Target, superoxide dismutase from Halonotius (possibly one domain of it): MSYELDPLPYEYDALEPHLDEQVLTWHHDTHHQGYVDGWNSAEETLAENRENHDFGSSAGAIRDVTHNSSGHILHDLFWQNMSSEGGDEPSGDLADRIAEDFGSYEAWKGEFEAAAGSASGWALLVYDTFSNQLRNVVVDNHDEGAVWGGHPVLALDVWEHSYYYDYGPNRGEFVDNFFEVVDWDEPSARYQQAVELFE
Starting binder, a nanobody (VHH) of 121 residues: QVQLVETGGGLVQPGGSLRLSCAASGFEDLIILLGWARQVPGKGLEWVSYIVSNGRTYYQDSVKGRFTISRDNAKSTVYLQMNSLKPEDTAVYYCATAQFDLETGRLQDSWGQGTQVTVSS

Everything said here about binding, structures and outcomes alike, comes from computed structure predictions, not measurement. Whether any of these designs binds in reality is unknown. Residues are numbered sequentially along each chain as shown.

Superoxide dismutases convert superoxide into oxygen and hydrogen peroxide. The modelled site on this one was mostly helical, with W26, T30, H31, E160, H161, Y164, Y165, D166, Y167 and E173 in helices and D20, G168, P169 and N170 in loops. It combined exposed aromatic rings with several acidic side chains.

In the starting model, the binder's CDR1 residues L30, I32 and L33 covered target Y164 and Y165. Framework W47 rested against P169. In CDR2, Y50, V52, N54, R56 and Y58 ran along the stretch from D166 to N170, with R56 also reaching the backbone of P17. In CDR3, F100 sat against W26 and H161, the backbone of L102 hydrogen-bonded to W26, and L107 lay against E160 and Y164. Each design below was compared with the incumbent, the best design up to that point.

Design 1: L33→I/R56→D

When L33→I/R56→D was introduced into the incumbent, predicted binding was greatly weakened, and the starting design stayed the incumbent. L33, in CDR1, had packed against target Y164. R56, in CDR2, had hydrogen-bonded to the backbone of P17 and to Y167, and had also lain against Y167. The model did not settle on a reliable placement for the variant, so its new contacts could not be read. The aspartate may have contributed, since it put a negative charge near the acidic target residues D166 and E173, but the two substitutions were not separated.

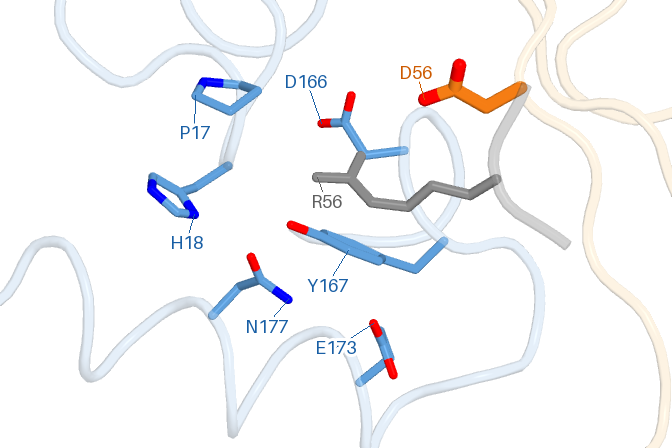
R56→D in binder CDR2, with the old side chain in gray, the new one in orange and target residues P17, H18, D166, Y167, E173 and N177 in blue. These views use one predicted model apiece and draw its polar contacts as dashes; the discussion ignores those that don't recur across predictions.

Design 2: R56→T/Y58→R/G105→A

Binding of this binder to the target, given R56→T/Y58→R/G105→A, was predicted to drop sharply, and the incumbent was kept. R56 had made the polar contacts with P17 and Y167 described above, Y58 in CDR2 had packed on target N170, and G105 in CDR3 had made only marginal contact with W26 and H161. Again no dependable pose emerged to show what replaced them. Exchanging the aromatic Y58 for a charged arginine may have cost packing, but with three substitutions together the loss could not be assigned.

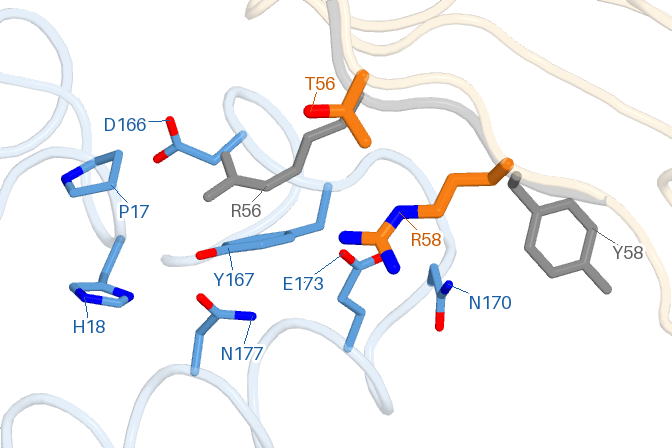
R56→T and Y58→R laid onto the earlier design's pose, with target residues P17, H18, D166, Y167, N170, E173 and N177.

Design 3: T104→S

According to the structural model, T104→S decreased binding to the target, and the incumbent was retained. T104 sat in CDR3 at the edge of the interface, where it made slight contact with target W26. Serine did the same. The substitution removed one methyl group and kept the hydroxyl, and the recorded contacts did not explain the predicted loss.

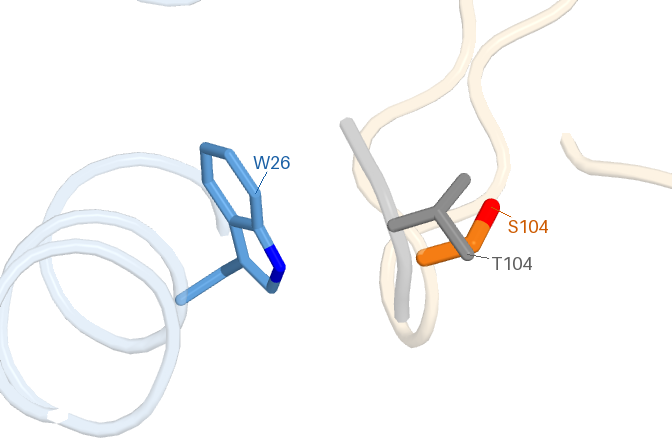
T104→S in binder CDR3, beside target residue W26.

Design 4: L107→I

When L107→I was introduced into the incumbent, predicted binding improved, and isoleucine 107 was carried forward. This CDR3 residue packed on target E160 and Y164 both before and after. Elsewhere, V52 lost its packing on Y167. Isoleucine is as greasy as leucine but branches closer to the backbone, so a better fit against Y164 was possible. The contact list itself, however, showed no gain that would account for the result.

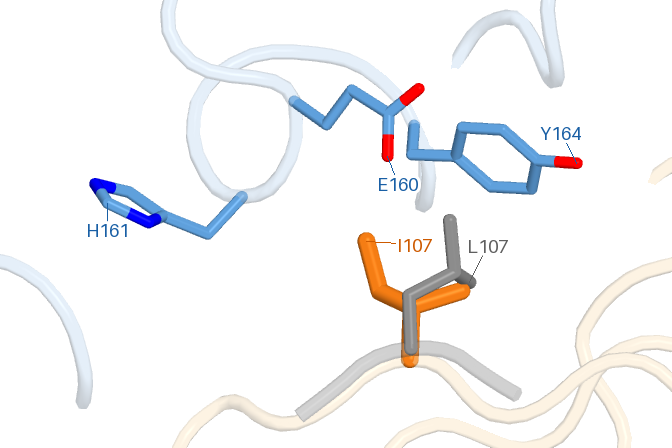
L107→I in binder CDR3, with target residues E160, H161 and Y164.

Design 5: F100→L

Binding of this binder to the target, given F100→L, was predicted to fall, and the incumbent with I107 was kept. F100, in CDR3, had packed on three aromatic target residues, W26, H161 and Y165. Leucine kept only the contact with W26. Nearby, S53 gained packing on Y165 and A98 on Y164, which evidently did not compensate in the prediction. The likely reason is that leucine, smaller and without a ring, covered less of this aromatic patch.

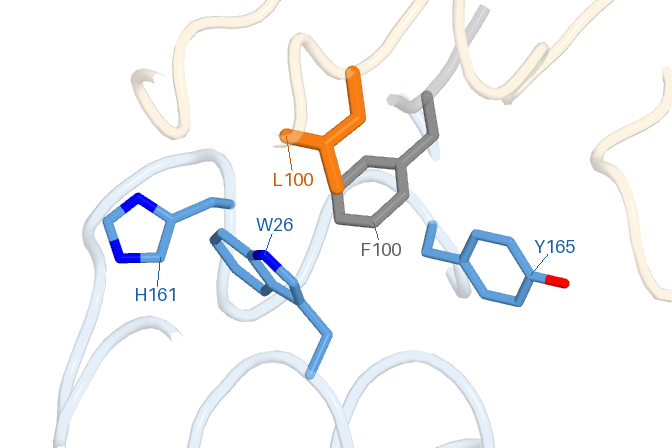
F100→L in binder CDR3, with target residues W26, H161 and Y165.

Design 6: V52→L/D109→H

According to the structural model, V52→L/D109→H increased binding to the target, and both substitutions were carried forward. V52, in CDR2, had made only light contact with the Y165–G168 stretch, whereas L52 packed on Y167. D109, in CDR3, had only grazed Y164, whereas H109 packed on it and hydrogen-bonded to E160. L33 and A98 also gained packing on Y164. In exchange, Y50 lost its hydrogen bonds to the backbone of Y167 and N170 and its packing on G168. Removing a negative charge close to acidic E160 probably helped, though the share of each substitution is unknown.

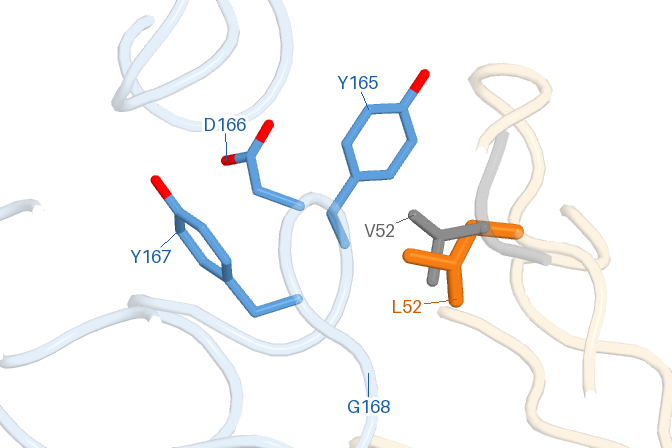
V52→L in binder CDR2, with target residues Y165, D166, Y167 and G168.

Design 7: N54→K/R56→K/G105→L

When N54→K/R56→K/G105→L was introduced into the incumbent, predicted binding improved, and all three substitutions were carried forward. N54, in CDR2, had touched Y165 and D166 only lightly; K54 formed salt bridges with D20 and D166 and packed on Y165. K56 kept the salt bridge that R56 had made with E173 but gave up a hydrogen bond to the backbone of D166. In CDR3, G105 had no side chain to offer, while L105 packed on W26, T30 and H31. New charge pairing and new greasy contact both plausibly contributed, but this design did not separate them.

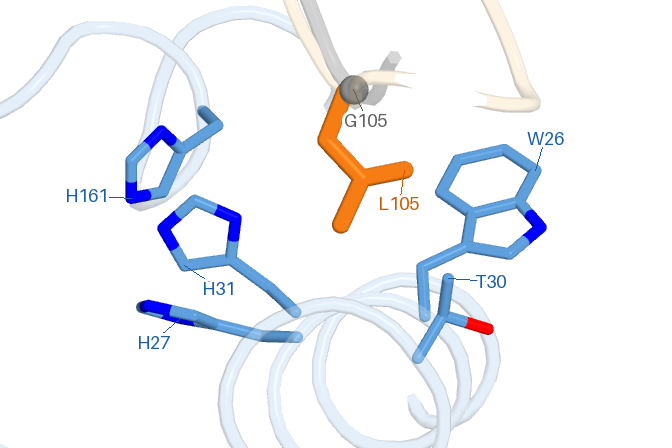
G105→L in binder CDR3, with target residues W26, H27, T30, H31 and H161.

Design 8: A98→I/H109→Y

Binding of this binder to the target, given A98→I/H109→Y, was predicted to drop sharply, and the incumbent was kept. Residue 98, in CDR3, packed on target Y164 with either side chain. Y109 hydrogen-bonded to Y164 but lost H109's hydrogen bond to E160. L33 no longer packed on Y164, nor L52 on G168, while L30 gained packing on Y165. The bulkier isoleucine may have pushed neighboring side chains off the target, although this pair alone could not show which substitution mattered.

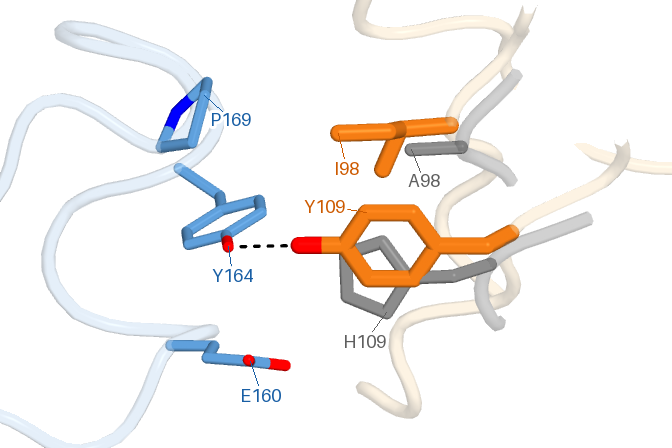
A98→I and H109→Y in binder CDR3, with target residues E160, Y164 and P169.

Design 9: A98→I

According to the structural model, A98→I on its own greatly decreased binding to the target, and the incumbent was unchanged. I98 still packed on Y164, as A98 had. The differences lay around it: L33 lost its packing on Y164, L52 its packing on G168, and H109 its hydrogen bond to E160. Isoleucine is much larger than alanine, so crowding at this spot is a reasonable inference. The single substitution was enough for a large predicted loss without any change at position 109.

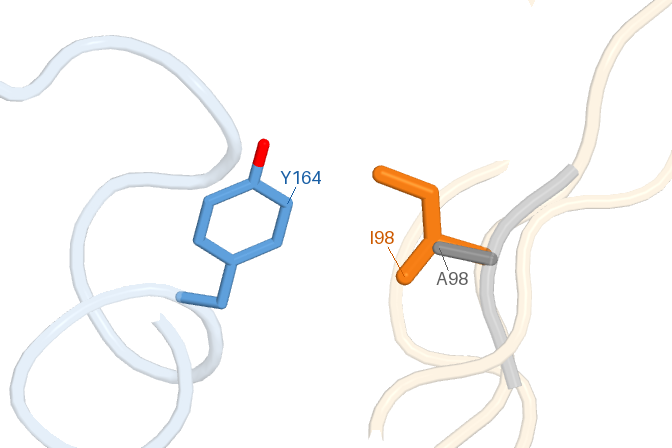
A98→I in binder CDR3, beside target residue Y164.

Design 10: S53→A

When S53→A was introduced into the incumbent, predicted binding was left essentially unchanged, and the incumbent was kept. S53, in CDR2, had made only slight contact with target Y165, and the less polar A53 packed on it. At the same time, the neighboring K54 lost its salt bridge with D166. A small greasy gain may have offset a weakened charge contact.

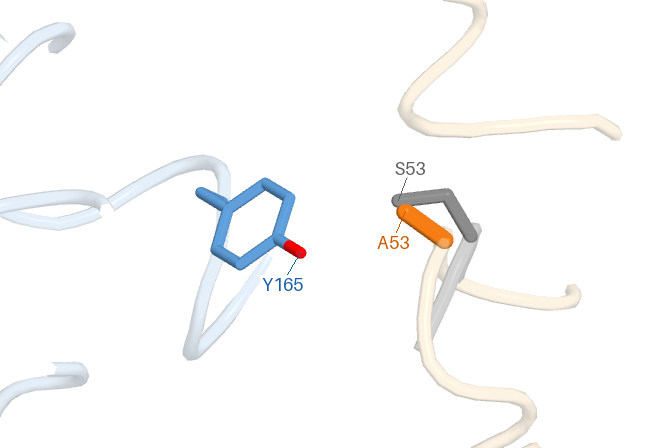
S53→A in binder CDR2, beside target residue Y165.

Design 11: K54→Y

Binding of this binder to the target, given K54→Y, was predicted to fall, and the incumbent was retained. K54 had formed salt bridges with D20 and D166 while packing on Y165. Y54 still packed on Y165 and added a hydrogen bond to it, and S53 gained packing there too. Tyrosine carries no positive charge, however, so both salt bridges disappeared. That loss is the likeliest reason for the result, as contact with Y165 was not reduced.

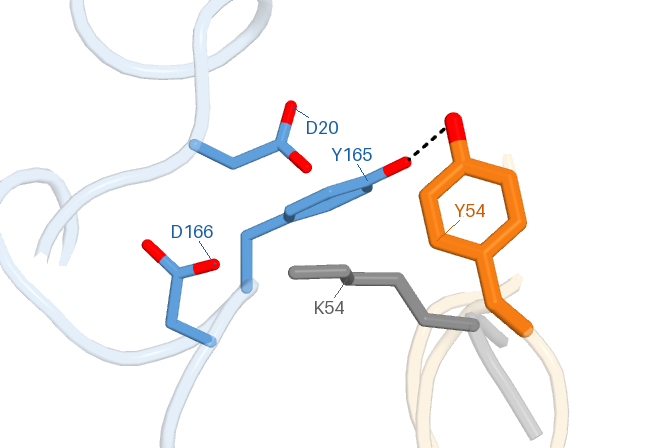
K54→Y in binder CDR2, with target residues D20, Y165 and D166.

Design 12: I32→L/L102→I

According to the structural model, I32→L/L102→I left binding to the target unaffected, and the incumbent stayed in place. I32, in CDR1, had packed on Y164 and Y165, while L32 packed on Y164 alone. In CDR3, contact between residue 102 and W26 became marginal with isoleucine. Both exchanges swapped one greasy side chain for another of equal size, which may be why these small losses had no visible effect.

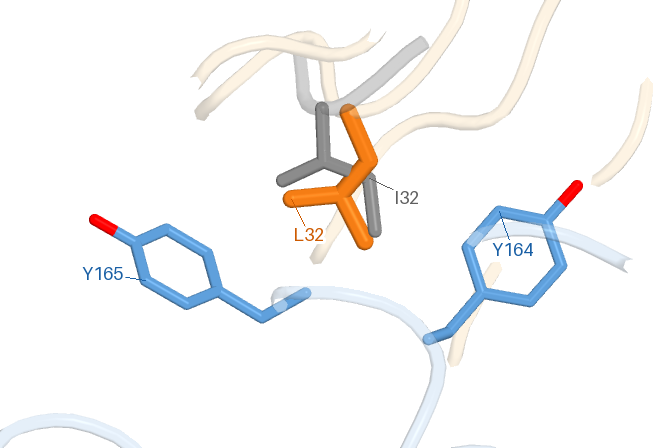
I32→L in binder CDR1, with target residues Y164 and Y165.

Design 13: Y50→W/F100→N

When Y50→W/F100→N was introduced into the incumbent, predicted binding stayed about level, and the incumbent was kept. Y50, in CDR2, had packed on P169; the larger W50 reached Y167 and G168 as well. In CDR3, N100 remained against W26, as F100 had. L52 shifted its packing from G168 to D166. Added aromatic surface at position 50 may have balanced the loss of a ring at position 100, but the pair was not split.

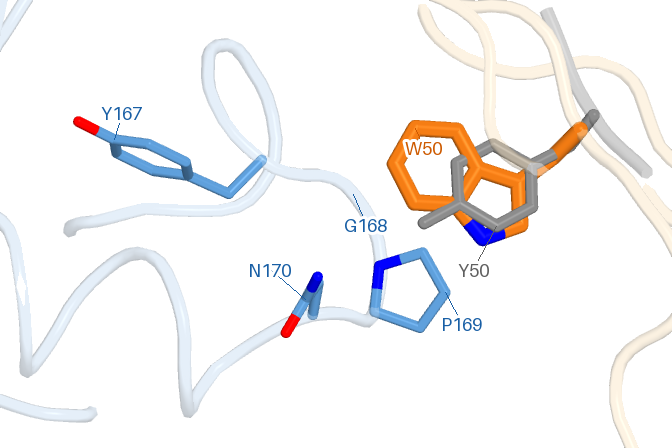
Y50→W in binder CDR2, with target residues Y167, G168, P169 and N170.

Design 14: F100→L/L102→I/I107→V

Binding of this binder to the target, given F100→L/L102→I/I107→V, was predicted to hold level, and the incumbent was kept. All three CDR3 positions preserved their contacts: 100 and 102 with W26, and 107 with E160 and Y164. L105 additionally packed on H27 and H161. The new side chains were all greasy, like the old ones. F100→L had lowered predicted binding in design 5, before L105 was present; L105's packing on W26 may have made position 100 less critical.

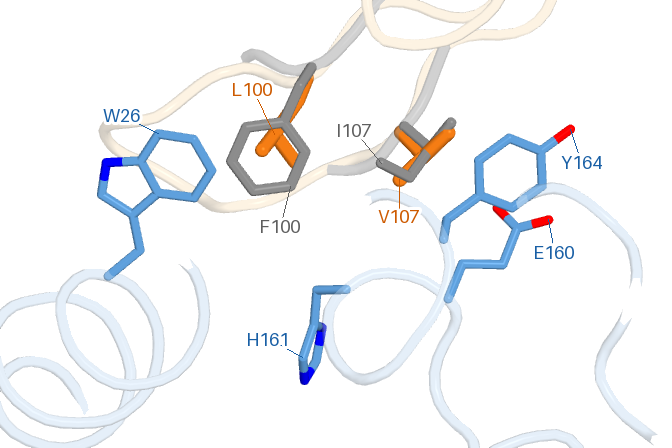
I107→V and F100→L in binder CDR3, with target residues W26, E160, H161 and Y164.

Design 15: K56→A/F100→Y/L105→I

According to the structural model, K56→A/F100→Y/L105→I left binding to the target essentially unaffected, and the incumbent was kept. A56, in CDR2, lost the salt bridge with E173 and had no steady contact in its place. In CDR3, Y100 still packed on W26, and I105 kept W26, T30 and H31 while adding H161. The extra packing may have offset the lost charge pair, though the substitutions were not tested separately.

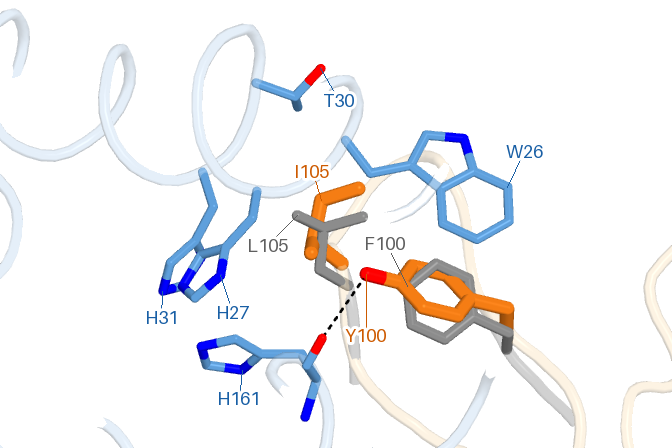
L105→I and F100→Y in binder CDR3, with target residues W26, H27, T30, H31 and H161.

Design 16: L30→F/K54→E/H109→K

When L30→F/K54→E/H109→K was introduced into the incumbent, predicted binding was weakened, and the incumbent was kept. E54 still met Y165, by packing and a hydrogen bond, but it replaced two salt bridges with a negative charge close to acidic D20. K109 formed a salt bridge with E160 and kept its packing on Y164. F30, in CDR1, packed on Y165, where L30 had packed on W26. L33 lost Y164 and P169, and L52 lost G168, while Y50 regained G168 and a hydrogen bond to the backbone of Y167. Charge repulsion at position 54 is a plausible cause, but not an isolated one.

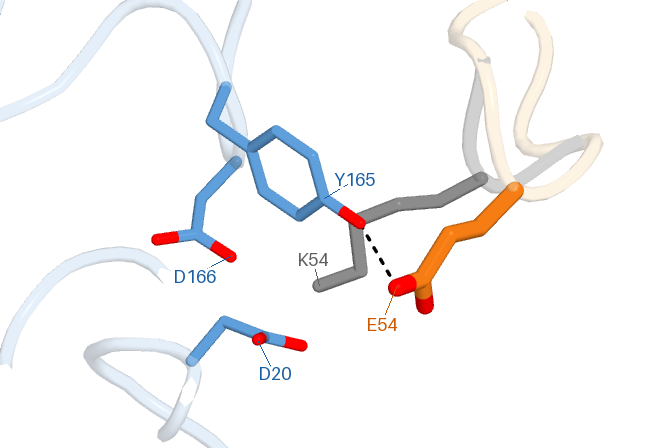
K54→E in binder CDR2, with target residues D20, Y165 and D166.

The best design

The best design overall was the one from design 7. It combined L107→I, V52→L, D109→H, N54→K, R56→K and G105→L, and was predicted to bind far better than the start, with moderate confidence in its interface.

Final binder: QVQLVETGGGLVQPGGSLRLSCAASGFEDLIILLGWARQVPGKGLEWVSYILSKGKTYYQDSVKGRFTISRDNAKSTVYLQMNSLKPEDTAVYYCATAQFDLETLRIQHSWGQGTQVTVSS

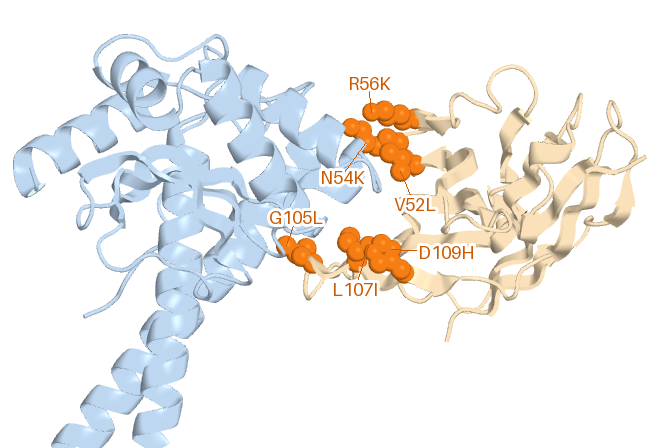
The whole final complex, with the target in pale blue, the binder in pale orange and the side chains that differ from the start shown as orange spheres.

What this target wants from a binder

The predictions favor a greasy surface against the target's aromatic helices, edged with positive charge where the target is acidic. Position 54 calls for lysine, which can pair with D20 and D166 while lying against Y165. Losing that charge to tyrosine lowered predicted binding, and glutamate appeared in another weakened design.

Position 98 should stay small: isoleucine alone brought a large predicted loss. Position 107 suits a branched greasy residue against E160 and Y164, with isoleucine favored over leucine and valine tolerated in combination. Leucine or isoleucine at 105 covers W26, T30 and H31. Positions 32 and 102 accepted leucine and isoleucine interchangeably when changed together.

Other preferences are less certain. Leucine at 52 and histidine at 109 arrived together, so their separate value is open, but an acid at 109 looks poorly suited to a place beside E160. At 56, lysine can pair with E173, yet alanine was tolerated alongside other changes; aspartate appeared only in a much weaker design. Position 100 favored phenylalanine over leucine early on, but accepted several side chains in combinations once L105 was present.

The main things to avoid are added bulk at 98, loss of positive charge at 54, and new negative charge facing D20, E160, D166 or E173.